Substitutions in a nanobody modelled against a stress-response A/B barrel protein

The nanobody covered a mainly helical surface of its target, a stress-response A/B barrel domain-containing protein from Sphingomonadaceae. On this surface, charged side chains lay among small nonpolar and aromatic ones. All structures were predicted, and every statement about binding was derived from those models rather than from measurement.

Target sequence: MAVVAALGSSIIAGRAIAAGSGGRKQMVHHVFFWMKTPGRWTDVDKLIAGLETLRAIPEIRELRIGVPADTENRSVVDGSYGVSELMVFDTVEDQRRYQDHPIHKRFVESCGELWDRVVVYDSIDV

Starting nanobody sequence: QVQLVESGGGSAQPGGSLRLSCAVSGSGFIIYEVGWFRQAPGKQRELVARIFAFTGRINYADSVKGRFTISRDNGWNTVYLQSNSLKPEDSAVYYCNVESLSPGTLDESDYWGQGTQVTVSS

Modelled complex:
Amino acid sequence: MAVVAALGSSIIAGRAIAAGSGGRKQMVHHVFFWMKTPGRWTDVDKLIAGLETLRAIPEIRELRIGVPADTENRSVVDGSYGVSELMVFDTVEDQRRYQDHPIHKRFVESCGELWDRVVVYDSIDV
Amino acid sequence: QVQLVESGGGSAQPGGSLRLSCAVSGSGFIIYEVGWFRQAPGKQRELVARIFAFTGRINYADSVKGRFTISRDNGWNTVYLQSNSLKPEDSAVYYCNVESLSPGTLDESDYWGQGTQVTVSS
Repeated sequence: MAVVAALGSSIIAGRAIAAGSGGRKQMVHHVFFWMKTPGRWTDVDKLIAGLETLRAIPEIRELRIGVPADTENRSVVDGSYGVSELMVFDTVEDQRRYQDHPIHKRFVESCGELWDRVVVYDSIDV
Repeated sequence: QVQLVESGGGSAQPGGSLRLSCAVSGSGFIIYEVGWFRQAPGKQRELVARIFAFTGRINYADSVKGRFTISRDNGWNTVYLQSNSLKPEDSAVYYCNVESLSPGTLDESDYWGQGTQVTVSS
């Protein structure tokens, strides 16, 4: 059948590797949270727990949750945020569906009092 | 629901040691904070030690710092309090506590065990 070794790459591409290759450009939704009360560690862990609930939203291809890493203190490193969220979506439209998803709205409603400022960097693959 | 069962309490001489355990079971919750509290007769319940589940930070009450160590197993199925250099003022009922979020509603809940008695002779 379409096992596909034939076209050099196309035979191999008959395996499902073609997904994610061939010009599909994903987007990264990268969010940084500054906590309303920075020294209150309960708030940090609660925000992280809330972010974990977002994994149930089907449009999210990847979710990484972090805190500032203990790397060398350099002027180009902004370690002043409390929590970071990195998400990957297949399309900009999928990110919009995530934004409108009931689970996301509940997260904002329940955890929004924990942060003071949010900065978002949305990028598309080149 | 979360269920918590403490064990390992008992009697000790001054300077002795006890290891308390808290068995954590249940499903449908996200734990973000686990701790040990204690309550002596006629006193209010007070924090002894706490682990923040995601960041791994640990807080100790000043009265136990350097003598008590909170820890957990790899799966968070058991949380421990290693209590060394025990003093009569450490006598109390010790309670395990878990703070959690419900994944569906994001409602906060805290859970408490039944307590285990620690008695240090004077």

Residues are numbered sequentially along each chain, not by an antibody numbering scheme. In the starting model, the nanobody's CDR1 loop lay over target Thr42, Asp45, Lys46 and Ala49. CDR2 hydrogen-bonded to Asp45 and extended from Trp41 to Glu52, while CDR3 reached Lys46, Ala49, Thr53 and a second helical stretch bearing Arg106, Phe107 and Ser110. Each candidate was made from the best design so far, initially the starting nanobody, and compared with it.

1. R57L was predicted to weaken binding. Arg57, in the nanobody's CDR2, had packed against target Trp41, and leucine did so too, so the contacts alone did not account for the result. Arginine can lay its positive charge over an aromatic ring, which leucine cannot, and this may have mattered.

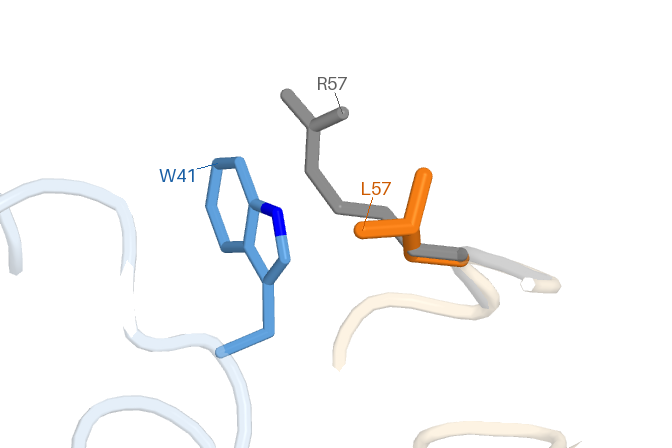
R57L beside target Trp41, with the old side chain in gray, the new one in orange and target residues in blue, as in all close-ups. The close-ups each come from a single predicted structure, whose polar contacts are dashed; the text goes by what most predictions agree on, which may be fewer bonds.

2. Y32D came out far behind in the prediction. Tyr32 of CDR1 had rested on target Asp45, Lys46 and Ala49, whereas the aspartate candidate could not be placed reliably on the target. The substitution removed a broad packing surface and probably brought a negative charge close to Asp45.

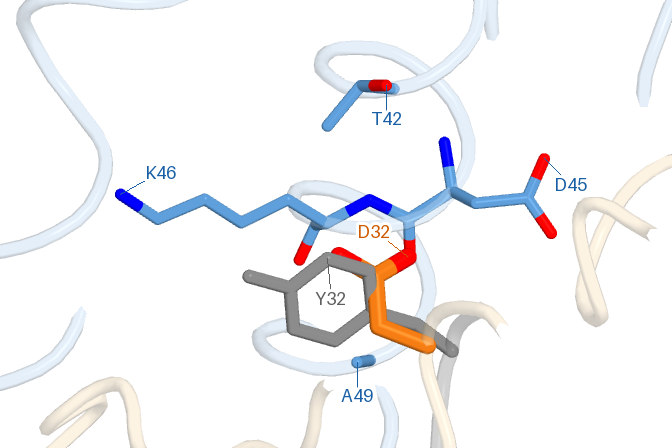
Y32D, laid onto the earlier design's pose, with target Thr42, Asp45, Lys46 and Ala49.

3. With D107A, predicted binding was improved. Neither aspartate nor alanine at this CDR3 position made a consistent contact with the target, so the cause was presumably indirect. Removing the charge may have helped the loop present its neighbours, nanobody Leu106 and Glu108, which did reach the target. This candidate became the best design so far, and Ala107 was carried forward.

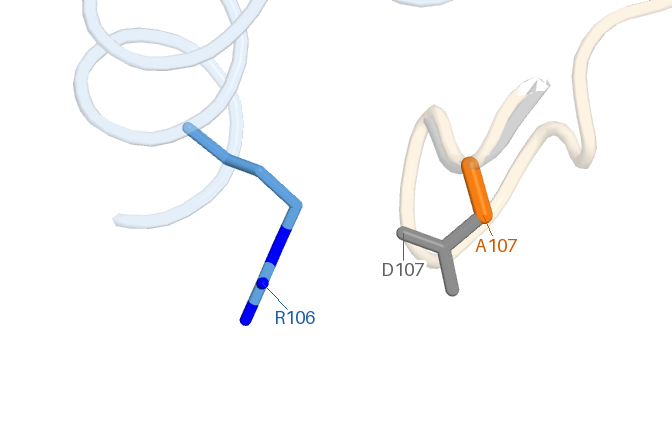
D107A, shown with target Arg106.

4. Y32F was predicted to bind much worse. Phenylalanine lay against the same target residues as tyrosine, Asp45, Lys46 and Ala49, but the nanobody shifted. Its Ile30 left Ala49, Phe52 left Trp41, and Glu33 lost a hydrogen bond to Thr42. New contacts, including a salt bridge from nanobody Arg57 to Asp45, evidently did not compensate. The tyrosine hydroxyl had shown no hydrogen bond to the target, so why its removal moved the nanobody was unclear.

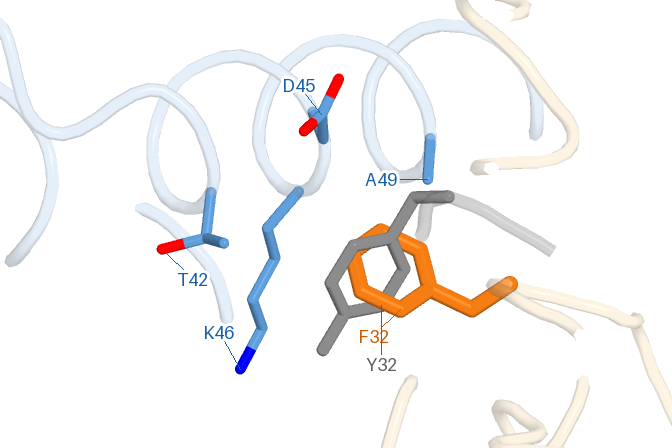
Y32F with target Thr42, Asp45, Lys46 and Ala49.

5. A53I left predicted binding essentially unchanged. This CDR2 residue hydrogen-bonded to target Asp45 through its backbone, both before and after the substitution. A backbone bond does not require a particular side chain, which probably explained why the extra bulk made little difference. Ala53 was kept.

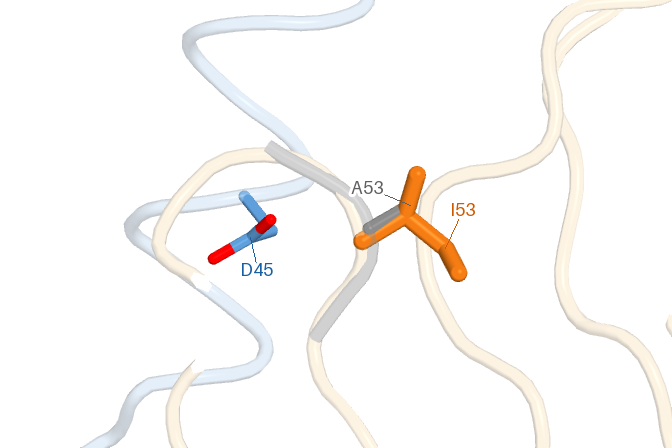
A53I beside target Asp45.

6. For F54R, predicted binding was sharply reduced. Phe54 of CDR2 had made a backbone hydrogen bond to target Asp45 and packed against Asp45, Ile48, Ala49 and Glu52. With arginine, no dependable binding arrangement emerged. Although the nearby acidic residues might seem to invite a positive charge, the site appeared to favor a flat, nonpolar ring covering Ile48 and Ala49.

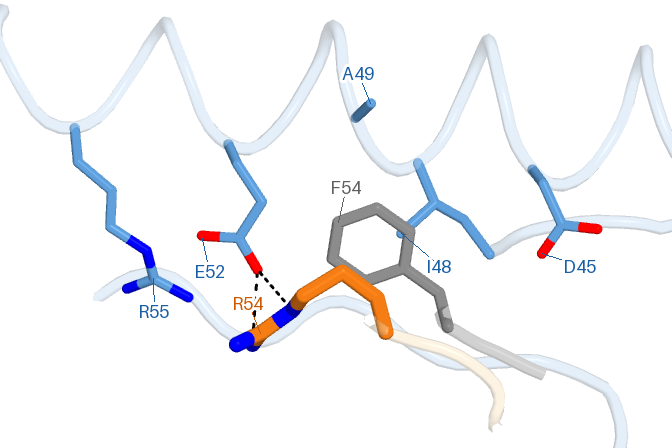
F54R with target Asp45, Ile48, Ala49, Glu52 and Arg55.

7. Y32I came out about level in the prediction. Isoleucine retained tyrosine's packing on target Asp45 and Lys46 but not on Ala49, which also lost contact with nanobody Ile30 and Leu101. In CDR3, Thr105 gained a backbone hydrogen bond to target Ser110, and Leu106 gained contact with target Gly50 while leaving Arg106. These changes may have offset one another. An aromatic ring was thus not essential at position 32, but Tyr32 stayed in place.

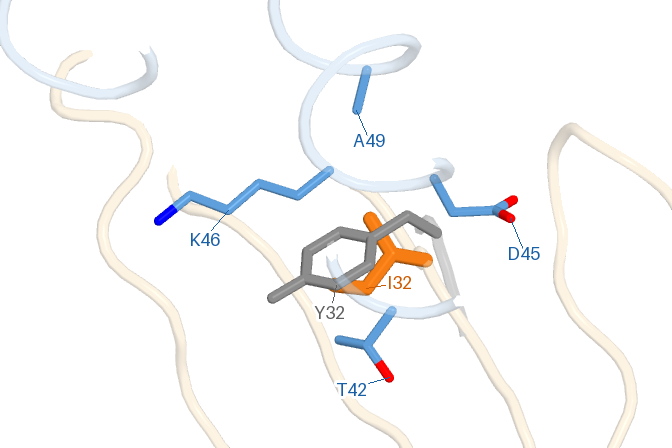
Y32I with target Thr42, Asp45, Lys46 and Ala49.

8. T55R was predicted to weaken binding greatly. Thr55 of CDR2 had packed against target Asp45 and hydrogen-bonded to it through both backbone and side chain. The arginine candidate gave no trustworthy model of the complex. A small hydroxyl-bearing residue can hold a carboxylate close to the backbone, and the long arginine probably could not reproduce that geometry, despite its complementary charge.

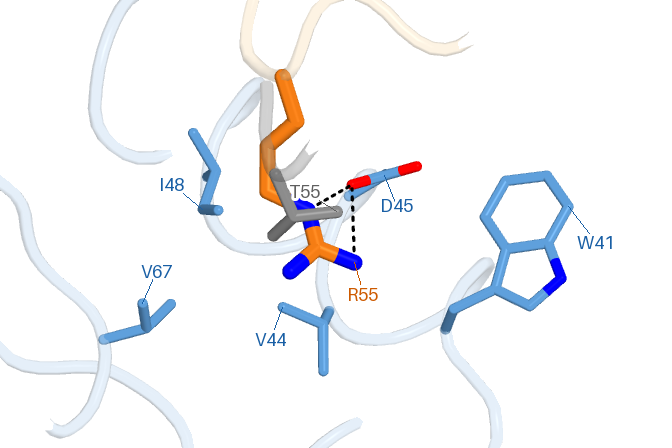
T55R with target Trp41, Val44, Asp45, Ile48 and Val67.

9. The Y32A candidate fell far behind in the prediction. Where tyrosine had covered target Asp45, Lys46 and Ala49, alanine only grazed Asp45. Nanobody Ile30 lost Ala49, and Phe54 lost both its backbone bond to Asp45 and its packing on Glu52, although Glu33 gained packing on target Thr42 and Thr105 bonded to Ser110. A methyl group was probably too small to fill the space and support the neighbouring contacts.

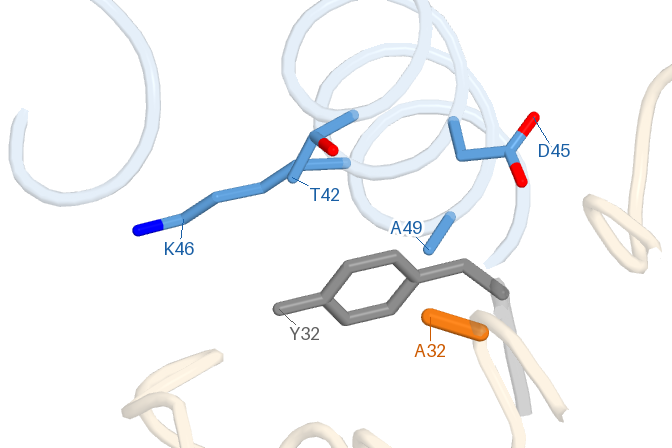
Y32A with target Thr42, Asp45, Lys46 and Ala49.

10. I30T was predicted to bind far worse. Both side chains at this CDR1 position packed on target Ala49, and the candidate even added packing from nanobody Glu33 to Thr42 and from Thr55 to Trp41. The contacts therefore did not explain the loss. One possibility was that the smaller, more polar threonine made a poorer partner for the methyl group of Ala49.

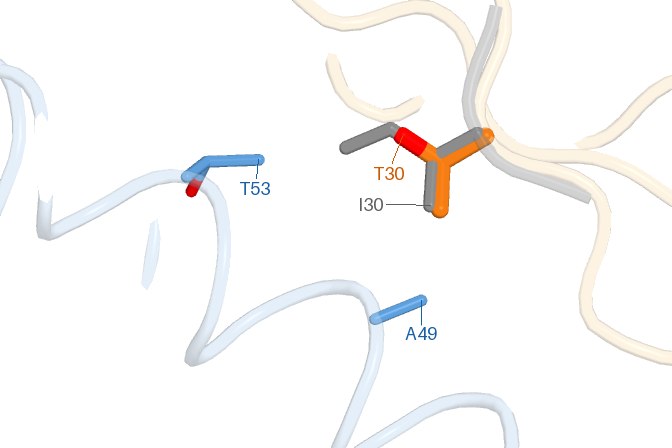
I30T with target Ala49 and Thr53.

11. F52G was predicted to strengthen binding. Phe52 of CDR2 had packed on target Trp41, Thr42 and Asp45, whereas glycine made only marginal contact with Trp41 and Asp45. With the ring gone, nanobody Arg50 and Asn59 packed against Trp41, and Glu33 exchanged its hydrogen bond to Thr42 for packing. The ring may have been keeping other residues from settling around the tryptophan. This candidate, D107A + F52G, became the best design so far.

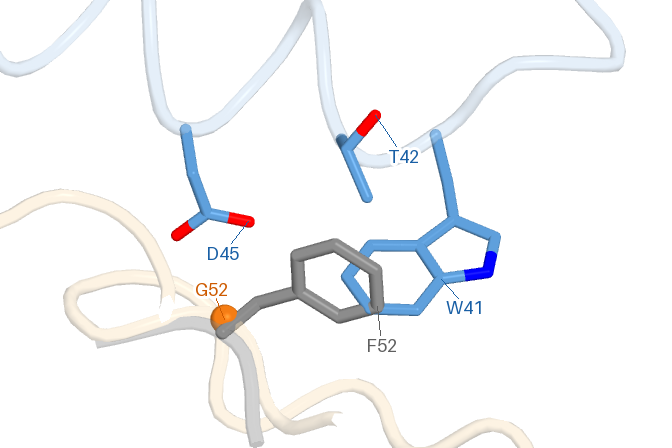
F52G with target Trp41, Thr42 and Asp45.

12. After I58T, predicted binding was about the same. Isoleucine and threonine at this CDR2 position each only brushed target Trp41. The side chain seemed too peripheral for its polarity to matter much, and the substitution was not adopted.

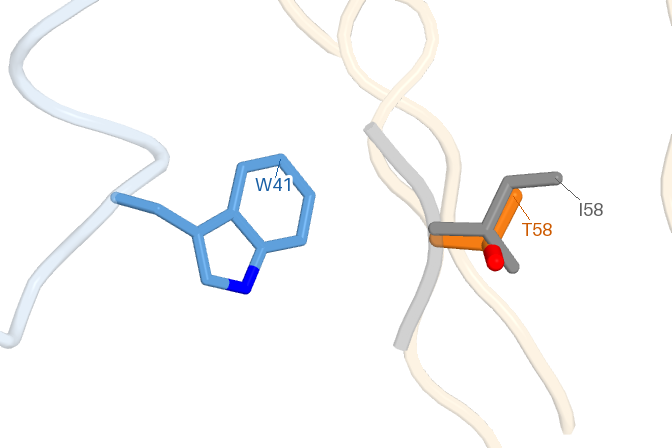
I58T near target Trp41.

13. N59M made no appreciable difference to predicted binding. Asn59 of CDR2 had packed against target Trp41, and methionine took over that contact. Either a polar amide or a flexible nonpolar chain could apparently sit beside the ring, and Asn59 was retained.

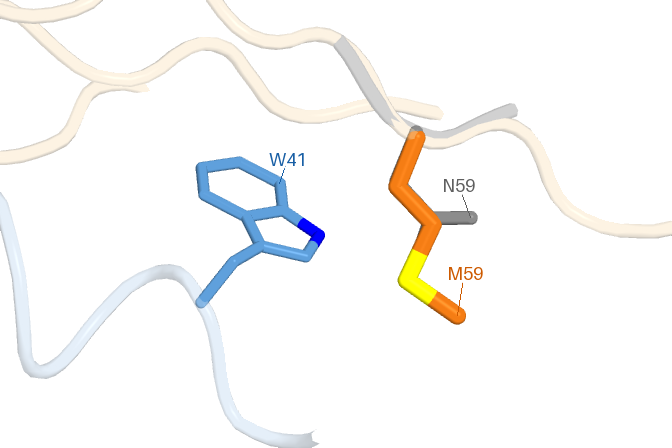
N59M beside target Trp41.

14. G104A was predicted to bind about as well as the best design so far. Gly104 of CDR3 had made only slight contact with target Arg106, while alanine formed a backbone hydrogen bond to it. An exposed bond of this kind competes with water, which may be why it brought no clear benefit. The design kept Gly104.

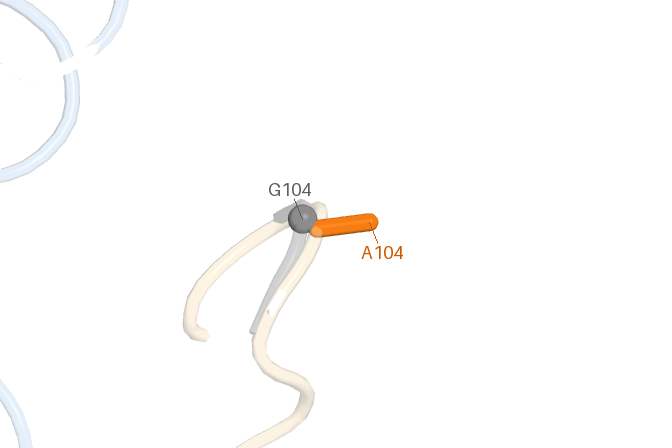
G104A, with no target residue close enough to be drawn.

15. G52V greatly reduced predicted binding. Valine packed on target Asp45, which glycine had hardly reached, but the nanobody moved. Its Arg50 lost Trp41, Glu33 lost Thr42, and Ile30 slid from Ala49 to Thr53, while Thr55 gained packing on Ile48 and Arg57 a salt bridge to Asp45. Both phenylalanine and valine had now fared worse than glycine, suggesting that this part of CDR2 needed free space or backbone flexibility more than direct packing.

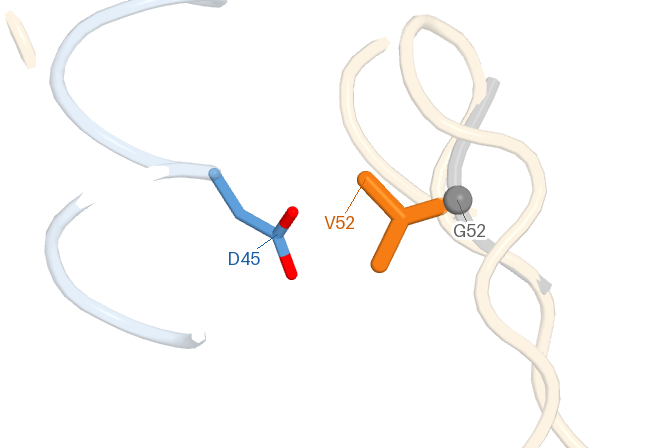
G52V beside target Asp45, with the old binder laid onto the new pose.

16. E33V came out ahead in the prediction. Glu33 of CDR1 packed on target Thr42, and valine preserved that contact. The glutamate had already lost its hydrogen bond to Thr42 when Gly52 was introduced, so it may have left an unpartnered charge near target Asp45. Valine plausibly removed that cost while suiting the methyl group of the threonine. The candidate, D107A + F52G + E33V, became the best design so far.

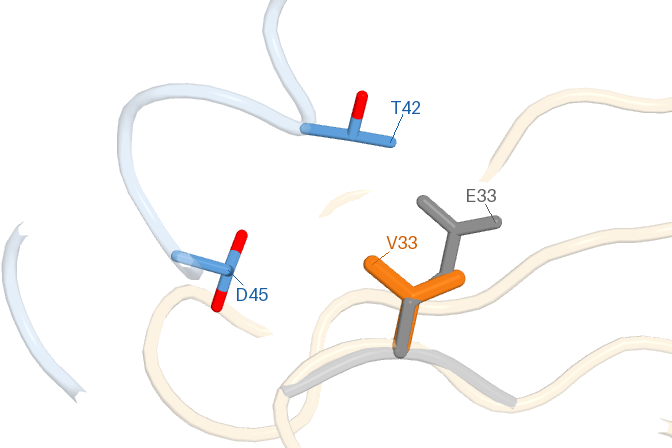
E33V with target Thr42 and Asp45.

17. With Y32L, the nanobody was predicted to bind worse. Leucine kept tyrosine's packing on target Lys46 but not on Asp45 or Ala49. Nanobody Ile30 also lost Ala49 and Phe54 lost Glu52, although Thr55 gained contact with Val44. Since isoleucine had been tolerated in an earlier design and phenylalanine had not, position 32 seemed to depend on exact shape and its effect on the pose, beyond size or hydrophobicity. Tyr32 was retained.

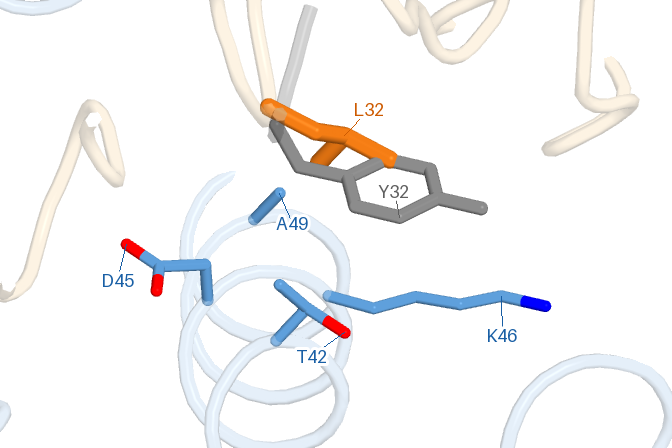
Y32L with target Thr42, Asp45, Lys46 and Ala49.

The best design overall was candidate 16, carrying E33V + F52G + D107A. It was predicted to bind far better than the starting nanobody, and its interface was modelled with confidence.

Final nanobody sequence: QVQLVESGGGSAQPGGSLRLSCAVSGSGFIIYVVGWFRQAPGKQRELVARIGAFTGRINYADSVKGRFTISRDNGWNTVYLQSNSLKPEDSAVYYCNVESLSPGTLAESDYWGQGTQVTVSS

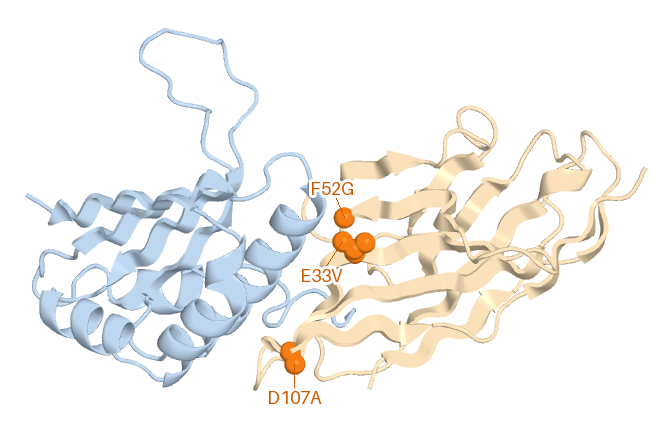
The whole final complex, with the target in pale blue, the nanobody in pale orange and the side chains that differ from the start as orange spheres.

The predictions favored a binder centred on target Asp45, held by the backbone of nanobody residues 53 to 55 and by the small hydroxyl-bearing side chain of Thr55. Beside this anchor, they favored nonpolar cover for target Ile48 and Ala49, with an aromatic Phe54 over both and Ile30 against the alanine. Tyr32 spanned target Asp45, Lys46 and Ala49, and only isoleucine matched it among the replacements tried. Around target Trp41, the preferred arrangement was glycine at position 52, with nanobody Arg50, Arg57 and Asn59 against the ring and Asn59 also hydrogen-bonded to it in the final model. With Gly52 present, a small nonpolar Val33 suited target Thr42.

In CDR3, alanine was favored over aspartate at position 107. Leu101 packed on target Lys46 and Ala49, Leu106 lay against Thr53, Arg106, Phe107 and Ser110, and Glu108 formed a salt bridge with Lys46, although none of these nanobody residues was varied. Positions 53, 58, 59 and 104 tolerated the substitutions tried. The predictions argued against arginine at 54 or 55, aspartate, alanine, phenylalanine or leucine at 32, threonine at 30, leucine at 57, and valine or phenylalanine at 52.